Fitting a nanobody to a helical face of a DUF309 protein

A surface that mixes oily and charged groups poses two chemical problems at once. A binder must cover the nonpolar side chains closely, and it must offer a partner to any polar group it takes out of water. The DUF309 domain-containing protein from Tateyamaria presents such a site, mostly helical, with leucines and an isoleucine among glutamates, lysines and short loops.

Target sequence: MTEVDMQKSHAWRAGMLYRQEGFFWECHEVLEPLWLVAPPGTLRSFLQANIQMANALLKLKMGRPNAAMRLCKIVDEHLDACAPRMVILGQSVQALRKEAIALAQILQESQ

Starting nanobody: DVQLVESGGGLVQPGGSLRLSCAASESIFRAGLMAWYRQGPGEQRELVAVININGNRNYADSVKGRFTISRDNAKNMVYLLMSNLRPEDTAVYYCNRLFGGPWGQGTQVTVSS

All structures and effects described here come from computation, and none from experiment. Residues are numbered sequentially along each chain, without an antibody numbering scheme.

At the start, the binder's Leu33 in CDR1 and Leu98 and Phe99 in CDR3 all meet target Leu57. Framework Leu47 and CDR2 residues Val50 and Asn58 gather around target Ile106. Polar links come from the binder's Gln44, Asn52, Lys64 and Arg97. Each round is compared with the current lead, initially this starting design, and its swaps are kept only if they improve on it.

Round 1. Swapping the binder's Asn52 to Met and Asn58 to Met, both in CDR2, is computed to be unfavorable. Asn52 hydrogen bonds to the backbone of target Leu60 and Lys61, whereas Met52 only rests against Leu60. Met58 keeps target Ile106 and trades Leu107 for Leu60 and Ser110, while binder Val50 loses Ile106. The new contacts may not repay the lost hydrogen bonds, but the two swaps cannot be judged separately.

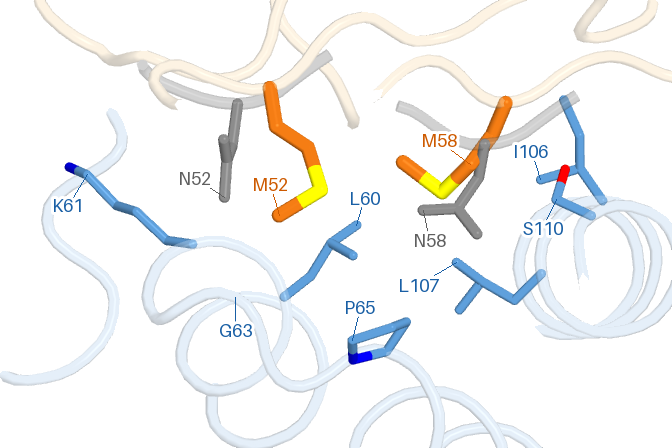
Asn52 to Met and Asn58 to Met near target Leu60, Lys61, Ile106 and Leu107, with old side chains in gray, new ones in orange and target residues in blue. Each close-up shows one of several predicted models, with close polar atoms joined by dashes; the text follows the consensus of the predictions, so the two can differ.

Round 2. Binder Asn52 to Thr, together with Phe99 to Tyr, is computed to be unfavorable. Thr52 touches target Leu60 but makes neither backbone hydrogen bond. Phe99 lies among target Arg19, Met53, Leu57, Leu96 and Glu99. Tyrosine gives up Arg19 and Leu96, reaches Leu103, and hydrogen bonds to the backbone of Glu99 and Leu103. Either change could account for the result.

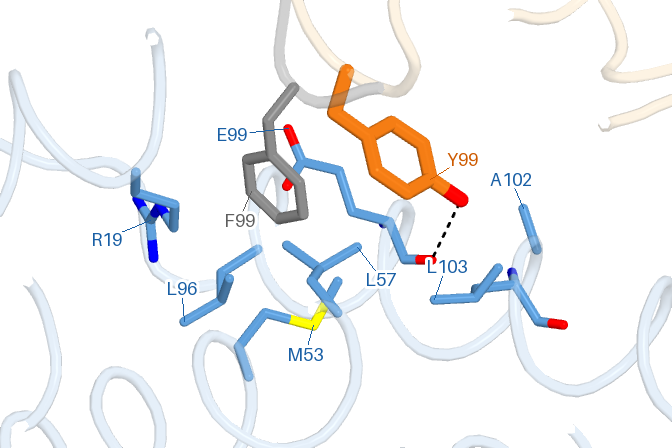
Phe99 to Tyr among target Arg19, Met53, Leu57, Leu96, Glu99 and Leu103.

Round 3. The computed effect of binder Phe99 to Asn is unfavorable. The small amide finds a hydrogen bond to the backbone of target Arg19, and neighboring binder Leu98 picks up target Leu103, but all the ring's packing disappears. A polar link seems to be poor compensation for uncovering target Met53, Leu57 and Leu96.

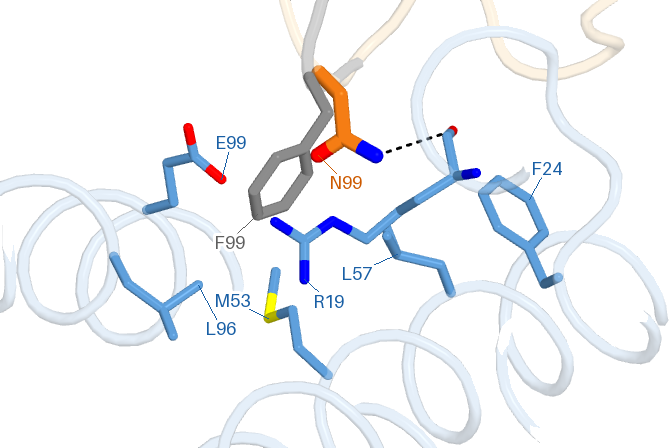
Phe99 to Asn with target Arg19, Met53, Leu57 and Leu96.

Round 4. Binder Phe99 to Thr is computed to be strongly unfavorable. The variant cannot be placed reliably on the target, so its contacts are unknown. A short, branched side chain probably cannot span the space between target Arg19, Leu57 and Leu96 that the ring occupies.

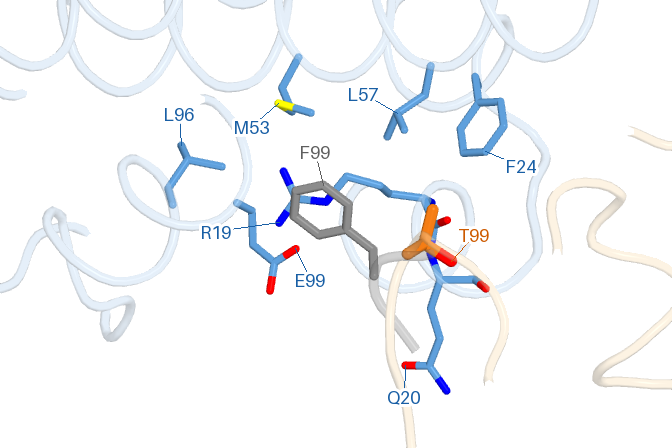
Phe99 to Thr, laid onto the earlier design's pose, with target Arg19, Met53, Leu57 and Leu96.

Round 5. The binder takes Ala31 to Ser in CDR1 and Phe99 to Trp in CDR3, and the pair is computed to be very unfavorable. Ala31 only grazes the target, while Ser31 makes a backbone hydrogen bond to target Lys61. Trp99 keeps target Leu57 and Glu99 and adds Ala102, but loses Arg19, Met53 and Leu96. The indole may be too large to sit where the phenyl ring does, though this round alone cannot assign the cost.

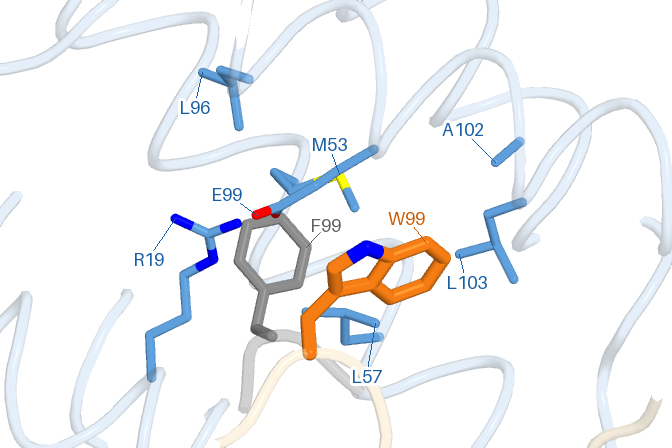
Phe99 to Trp among target Met53, Leu57, Leu96, Glu99 and Ala102.

Round 6. For binder Leu98 to Tyr in CDR3, the computed outcome is strongly unfavorable. Leucine lies against target Leu57, a simple pairing of aliphatic side chains. With tyrosine, no dependable arrangement of the complex emerges. A longer, rigid side chain with a polar tip may have no room here.

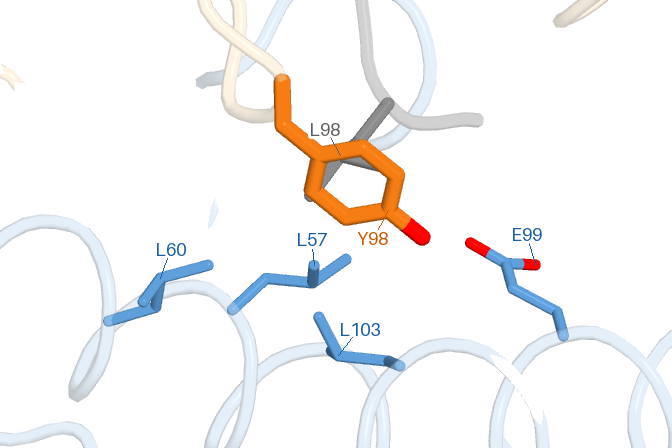
Leu98 to Tyr near target Leu57, Leu60, Glu99 and Leu103.

Round 7. Combining binder Asn58 to Asp in CDR2 with Gly101 to Ser in CDR3 is computed to be highly unfavorable. The model again gives no trustworthy placement. Asn58 rests on target Ile106 and Leu107, where a carboxylate could be costly to strip of water. Gly101 only brushes target Gln20, but glycine permits backbone angles that serine may resist. Neither explanation is tested on its own.

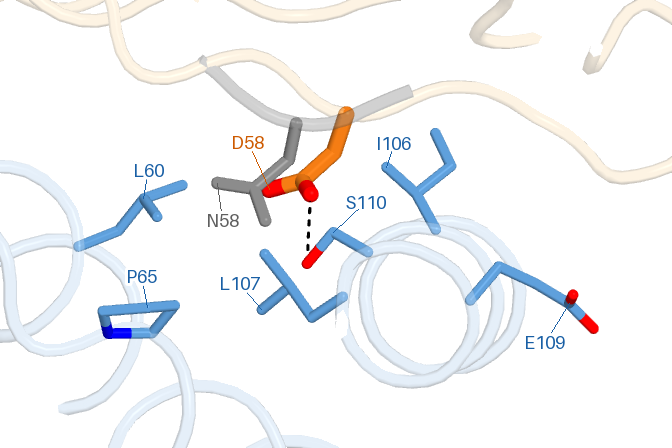
Asn58 to Asp near target Ile106, Leu107 and Glu109.

Round 8. Binder Leu33 to Val and Arg97 to His are together computed to be very unfavorable. Leu33 nestles among target Phe24, Leu57, Leu60 and Lys61, whereas the shorter valine holds no lasting contact. His97 preserves arginine's hydrogen bond to the backbone of target Gln20, but loses the packing there and the salt bridge to Glu21. The binder shifts, its Asn52 loses its backbone hydrogen bonds, and its Asn58 leaves target Leu107. Both swaps remove contacts, so either may be responsible.

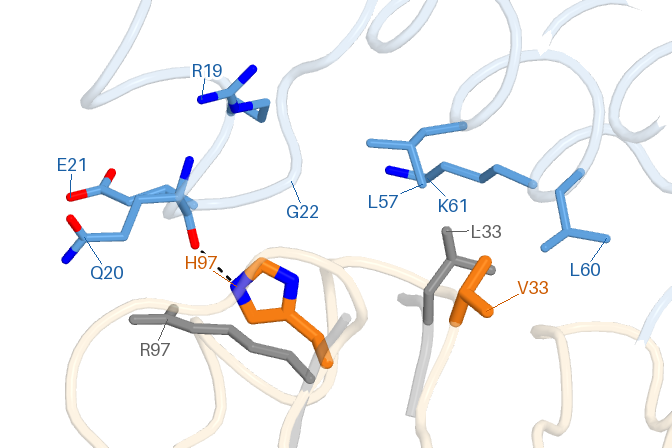
Leu33 to Val and Arg97 to His with target Gln20, Glu21, Leu57, Leu60 and Lys61.

Round 9. Binder Leu33 to Glu is computed to be strongly unfavorable. Glutamate still touches target Leu60 and Lys61 but loses Phe24 and Leu57, and it forms no salt bridge with the lysine. Binder Asn52 also loses its bonds to the target backbone. The patch apparently suits a nonpolar side chain, despite the positive charge beside it.

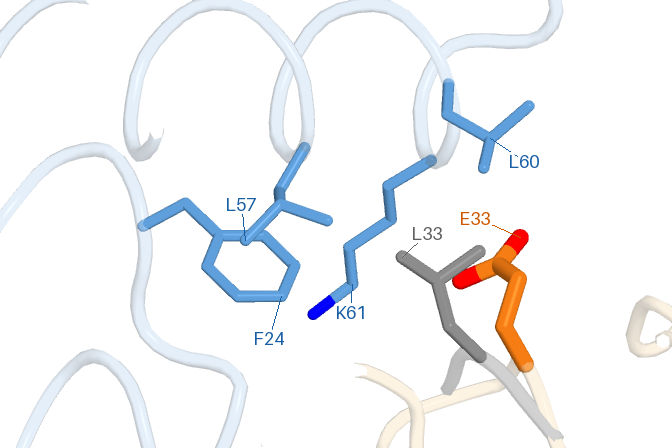
Leu33 to Glu among target Phe24, Leu57, Leu60 and Lys61.

Round 10. Binder Ala31 to Ser is computed to be favorable, and the variant becomes the current lead. Alanine's glancing contact with target Glu21, Gly22 and Lys61 gives way to a backbone hydrogen bond to Lys61, although binder Lys64 loses its bond to the backbone of target Glu109. Because the new bond uses the binder's main chain, serine may help indirectly, by settling the loop. This result also points to Trp99 as the liability in round 5.

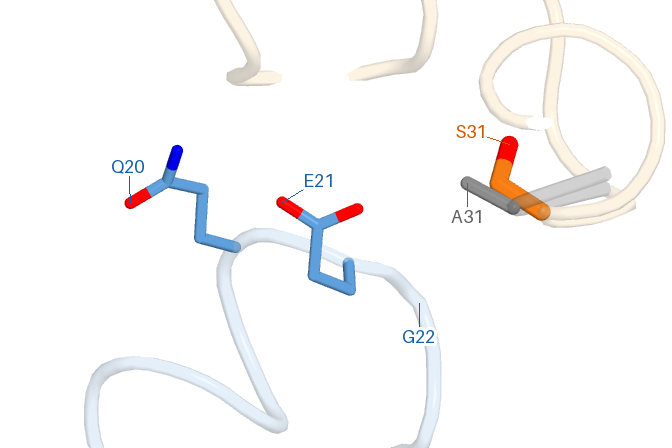
Ala31 to Ser beside target Gln20, Glu21 and Gly22.

Round 11. On the lead carrying Ser31, binder Phe99 to Tyr is computed to be very unfavorable. Tyrosine keeps the contacts with target Met53, Leu57 and Glu99, adds Leu103, and hydrogen bonds to the backbone of Glu99 and Leu103. Meanwhile, binder Leu33 and Leu98 both lose target Leu57. Accommodating the hydroxyl seems to disturb the surrounding packing, so a residue can gain contacts while the interface as a whole suffers.

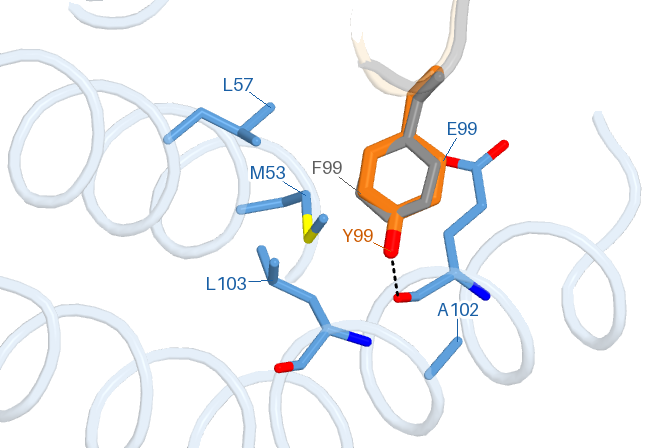
Phe99 to Tyr with target Met53, Leu57, Glu99 and Leu103.

Round 12. The computed effect of binder Ile53 to Pro with Asn56 to Gln, both in CDR2, is favorable. Ile53 has no persistent contact, whereas Pro53 sits against target Lys61. The longer Gln56 settles onto target Gly63, which asparagine only skims. Binder Asn52 gives up its bond to the backbone of target Lys61 but retains the one to Leu60. Proline may stiffen the loop and glutamine may extend its reach, but the credit belongs to the pair. Both join Ser31 in the current lead.

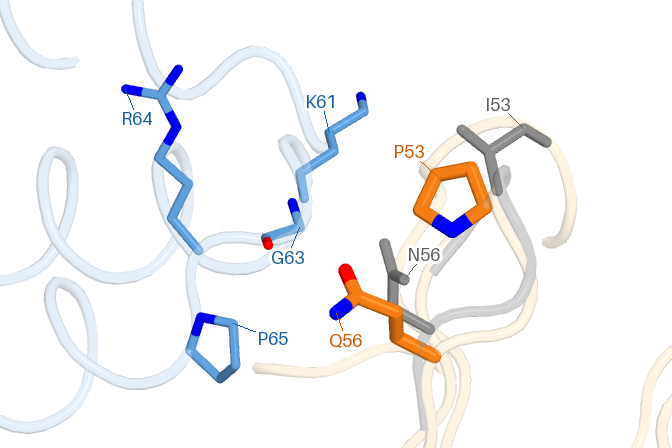
Ile53 to Pro and Asn56 to Gln near target Lys61, Gly63, Arg64 and Pro65.

Round 13. Binder Phe29 to Met in CDR1 is computed to be essentially neutral. Neither side chain stays in contact with the target, which probably explains the indifference. The current lead keeps Phe29.

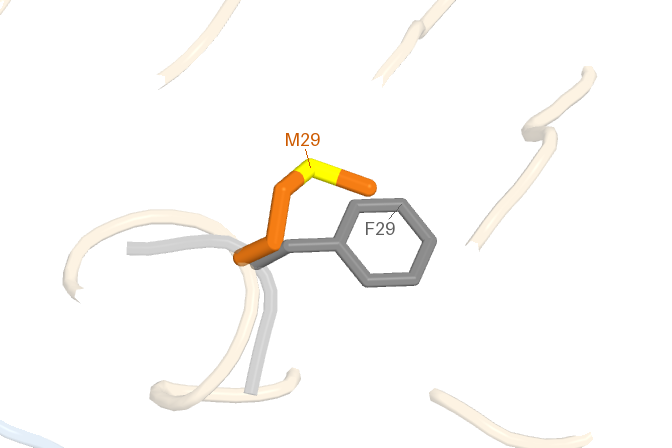
Phe29 to Met, with no target residue close enough to be drawn.

Round 14. Changing binder Asn52 to Ile is computed to be strongly unfavorable. Isoleucine cannot replace the amide's hydrogen bond to the backbone of target Leu60, and it meets Ile106 instead as the binder shifts. New contacts arise, including a hydrogen bond from binder Tyr37 to target Glu99. However, binder Ser31 loses target Lys61, and binder Leu33 loses target Phe24 and Leu57. Asn52 appears to help hold the neighboring loop in register.

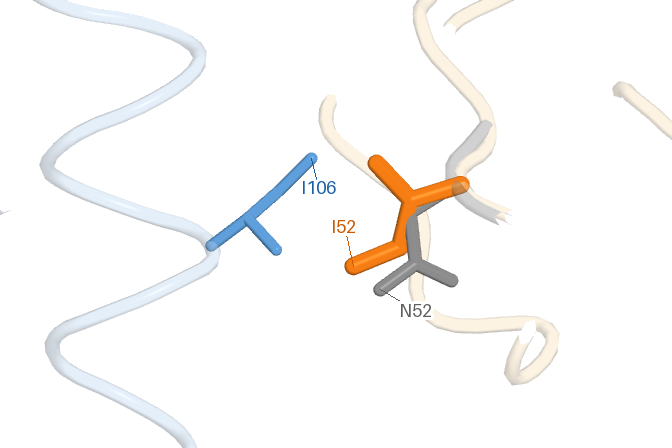
Asn52 to Ile with target Ile106, the old binder laid onto the new pose.

Round 15. With binder Asn52 to Tyr, the computed outcome is very unfavorable. The ring leans on target Leu60 without bonding to its backbone. Binder Gln56 loses target Gly63 and binder Asn58 loses target Leu107, and a new salt bridge from binder Lys64 to target Glu109 does not make up the difference. Met, Thr, Ile and Tyr all forfeit the same backbone bond, which suggests that asparagine's particular geometry matters here.

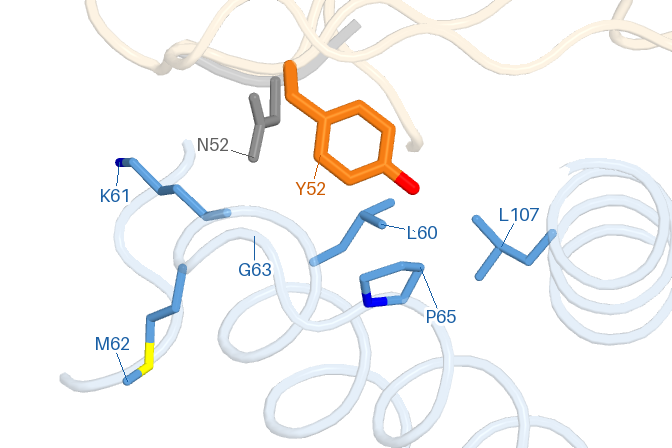
Asn52 to Tyr near target Leu60, Lys61, Gly63 and Leu107.

Round 16. Two CDR1 swaps in the binder, Ser31 to Val and Leu33 to Ala, are computed to be highly unfavorable. The complex is too uncertain for its contacts to be read. Alanine would leave a gap against target Phe24, Leu57 and Leu60, and valine might upset the backbone bond to target Lys61. Their shares of the loss are unknown.

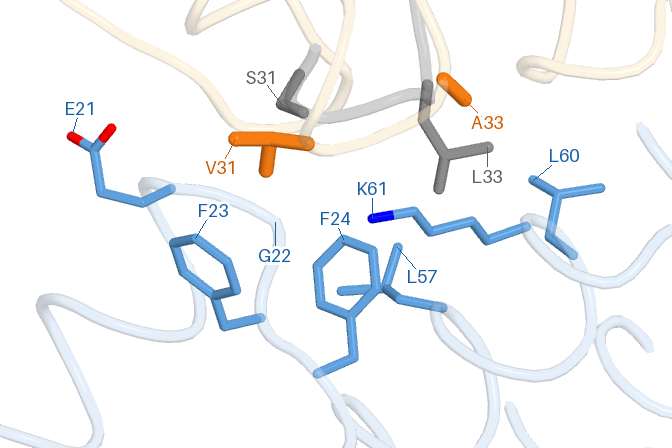
Ser31 to Val and Leu33 to Ala, laid onto the earlier design's pose, with target Phe24, Leu57, Leu60 and Lys61.

Round 17. Binder Leu98 to Tyr, now on the lead with Ser31, Pro53 and Gln56, is computed to be strongly unfavorable. As in round 6, leucine's contact with target Leu57 gives way to a complex with no reliable placement. The repetition suggests a local problem of fit that changes in the other loops do not relieve.

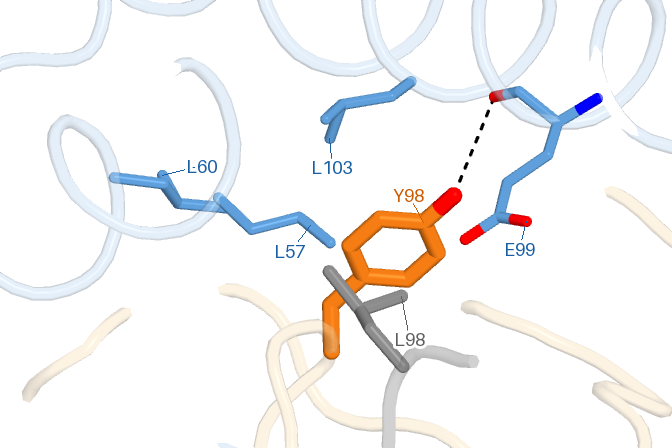
Leu98 to Tyr beside target Leu57, Leu60 and Leu103.

Round 18. Pairing binder Leu33 to Met with Phe99 to Tyr is computed to be very unfavorable. Methionine preserves leucine's contacts with target Phe24, Leu57, Leu60 and Lys61. Tyrosine again trades target Arg19 and Leu96 for Leu103 and backbone hydrogen bonds, and binder Arg97 no longer lies against target Gln20. Round 11 makes tyrosine the likelier cause, but methionine is untested alone.

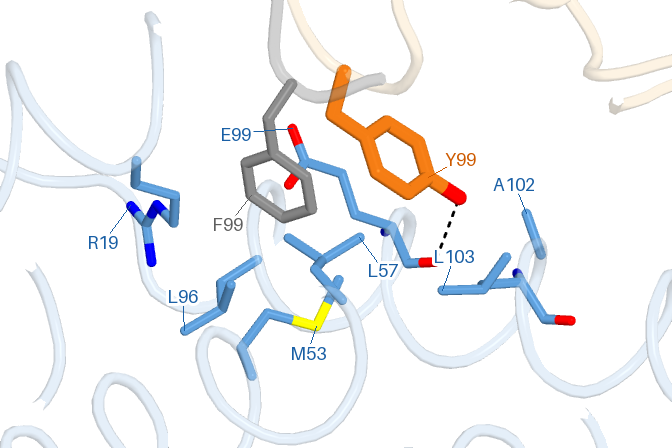
Phe99 to Tyr with target Arg19, Met53, Leu57, Leu96 and Leu103.

Round 19. Binder Arg97 to Trp in CDR3 is computed to be unfavorable. Tryptophan keeps both the packing against target Gln20 and the hydrogen bond to its backbone, but a neutral indole cannot form the salt bridge with Glu21. The missing charge is a plausible cause, although the binder also sits differently, which clouds the comparison.

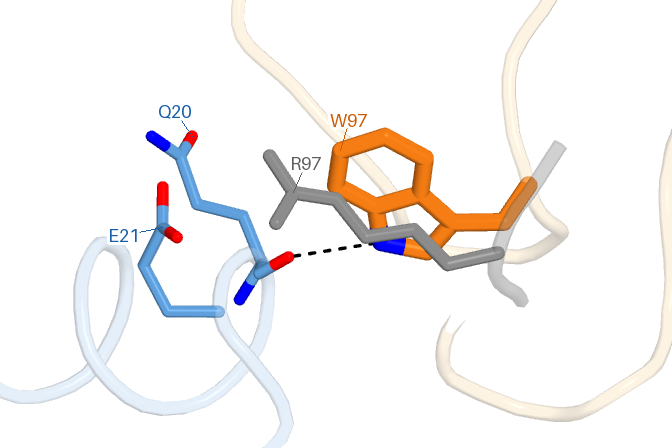
Arg97 to Trp beside target Gln20 and Glu21.

The best design is the lead from round 12, carrying Ala31 to Ser, Ile53 to Pro and Asn56 to Gln. It is computed to be far more favorable than the start, and its interface is predicted with confidence.

Final nanobody: DVQLVESGGGLVQPGGSLRLSCAASESIFRSGLMAWYRQGPGEQRELVAVINPNGQRNYADSVKGRFTISRDNAKNMVYLLMSNLRPEDTAVYYCNRLFGGPWGQGTQVTVSS

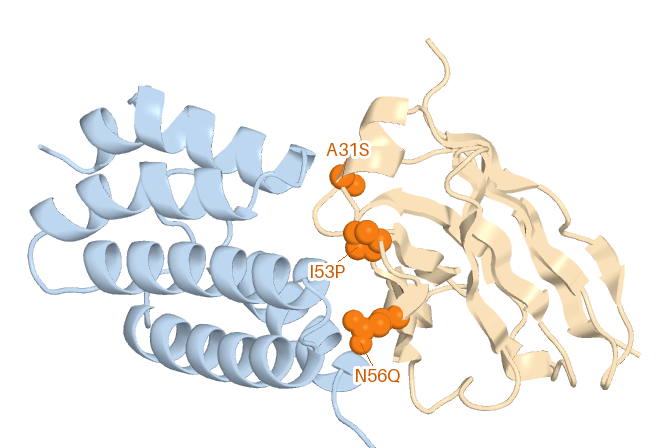
The whole final complex, with the target in pale blue, the binder in pale orange and the side chains that differ from the start as orange spheres.

The predictions favor a closely fitted nonpolar core around target Leu57, supplied by the binder's Leu33, Leu98 and Phe99. Position 33 appears to need an uncharged side chain long enough to reach target Phe24, and position 98 prefers leucine to tyrosine. Position 99 does best with a plain phenyl ring, since smaller polar residues, an added hydroxyl and, by inference, an indole all fare worse. The binder's Leu47, Val50 and Asn58 cover target Ile106 and its neighbors, and its Gln44 bonds to target Lys98, though none of these is varied alone.

Around that core, the predictions favor well-placed polar groups: binder Asn52 for the backbone of target Leu60, and binder Arg97 for target Gln20 and Glu21. The gains come at the rim, where binder Ser31 and the Pro53 and Gln56 pair engage target Lys61 and Gly63. The changes to avoid are a negative charge at binder position 33, loss of the amide at 52 or the positive charge at 97, and new hydrogen bonds bought at the expense of packing in the core.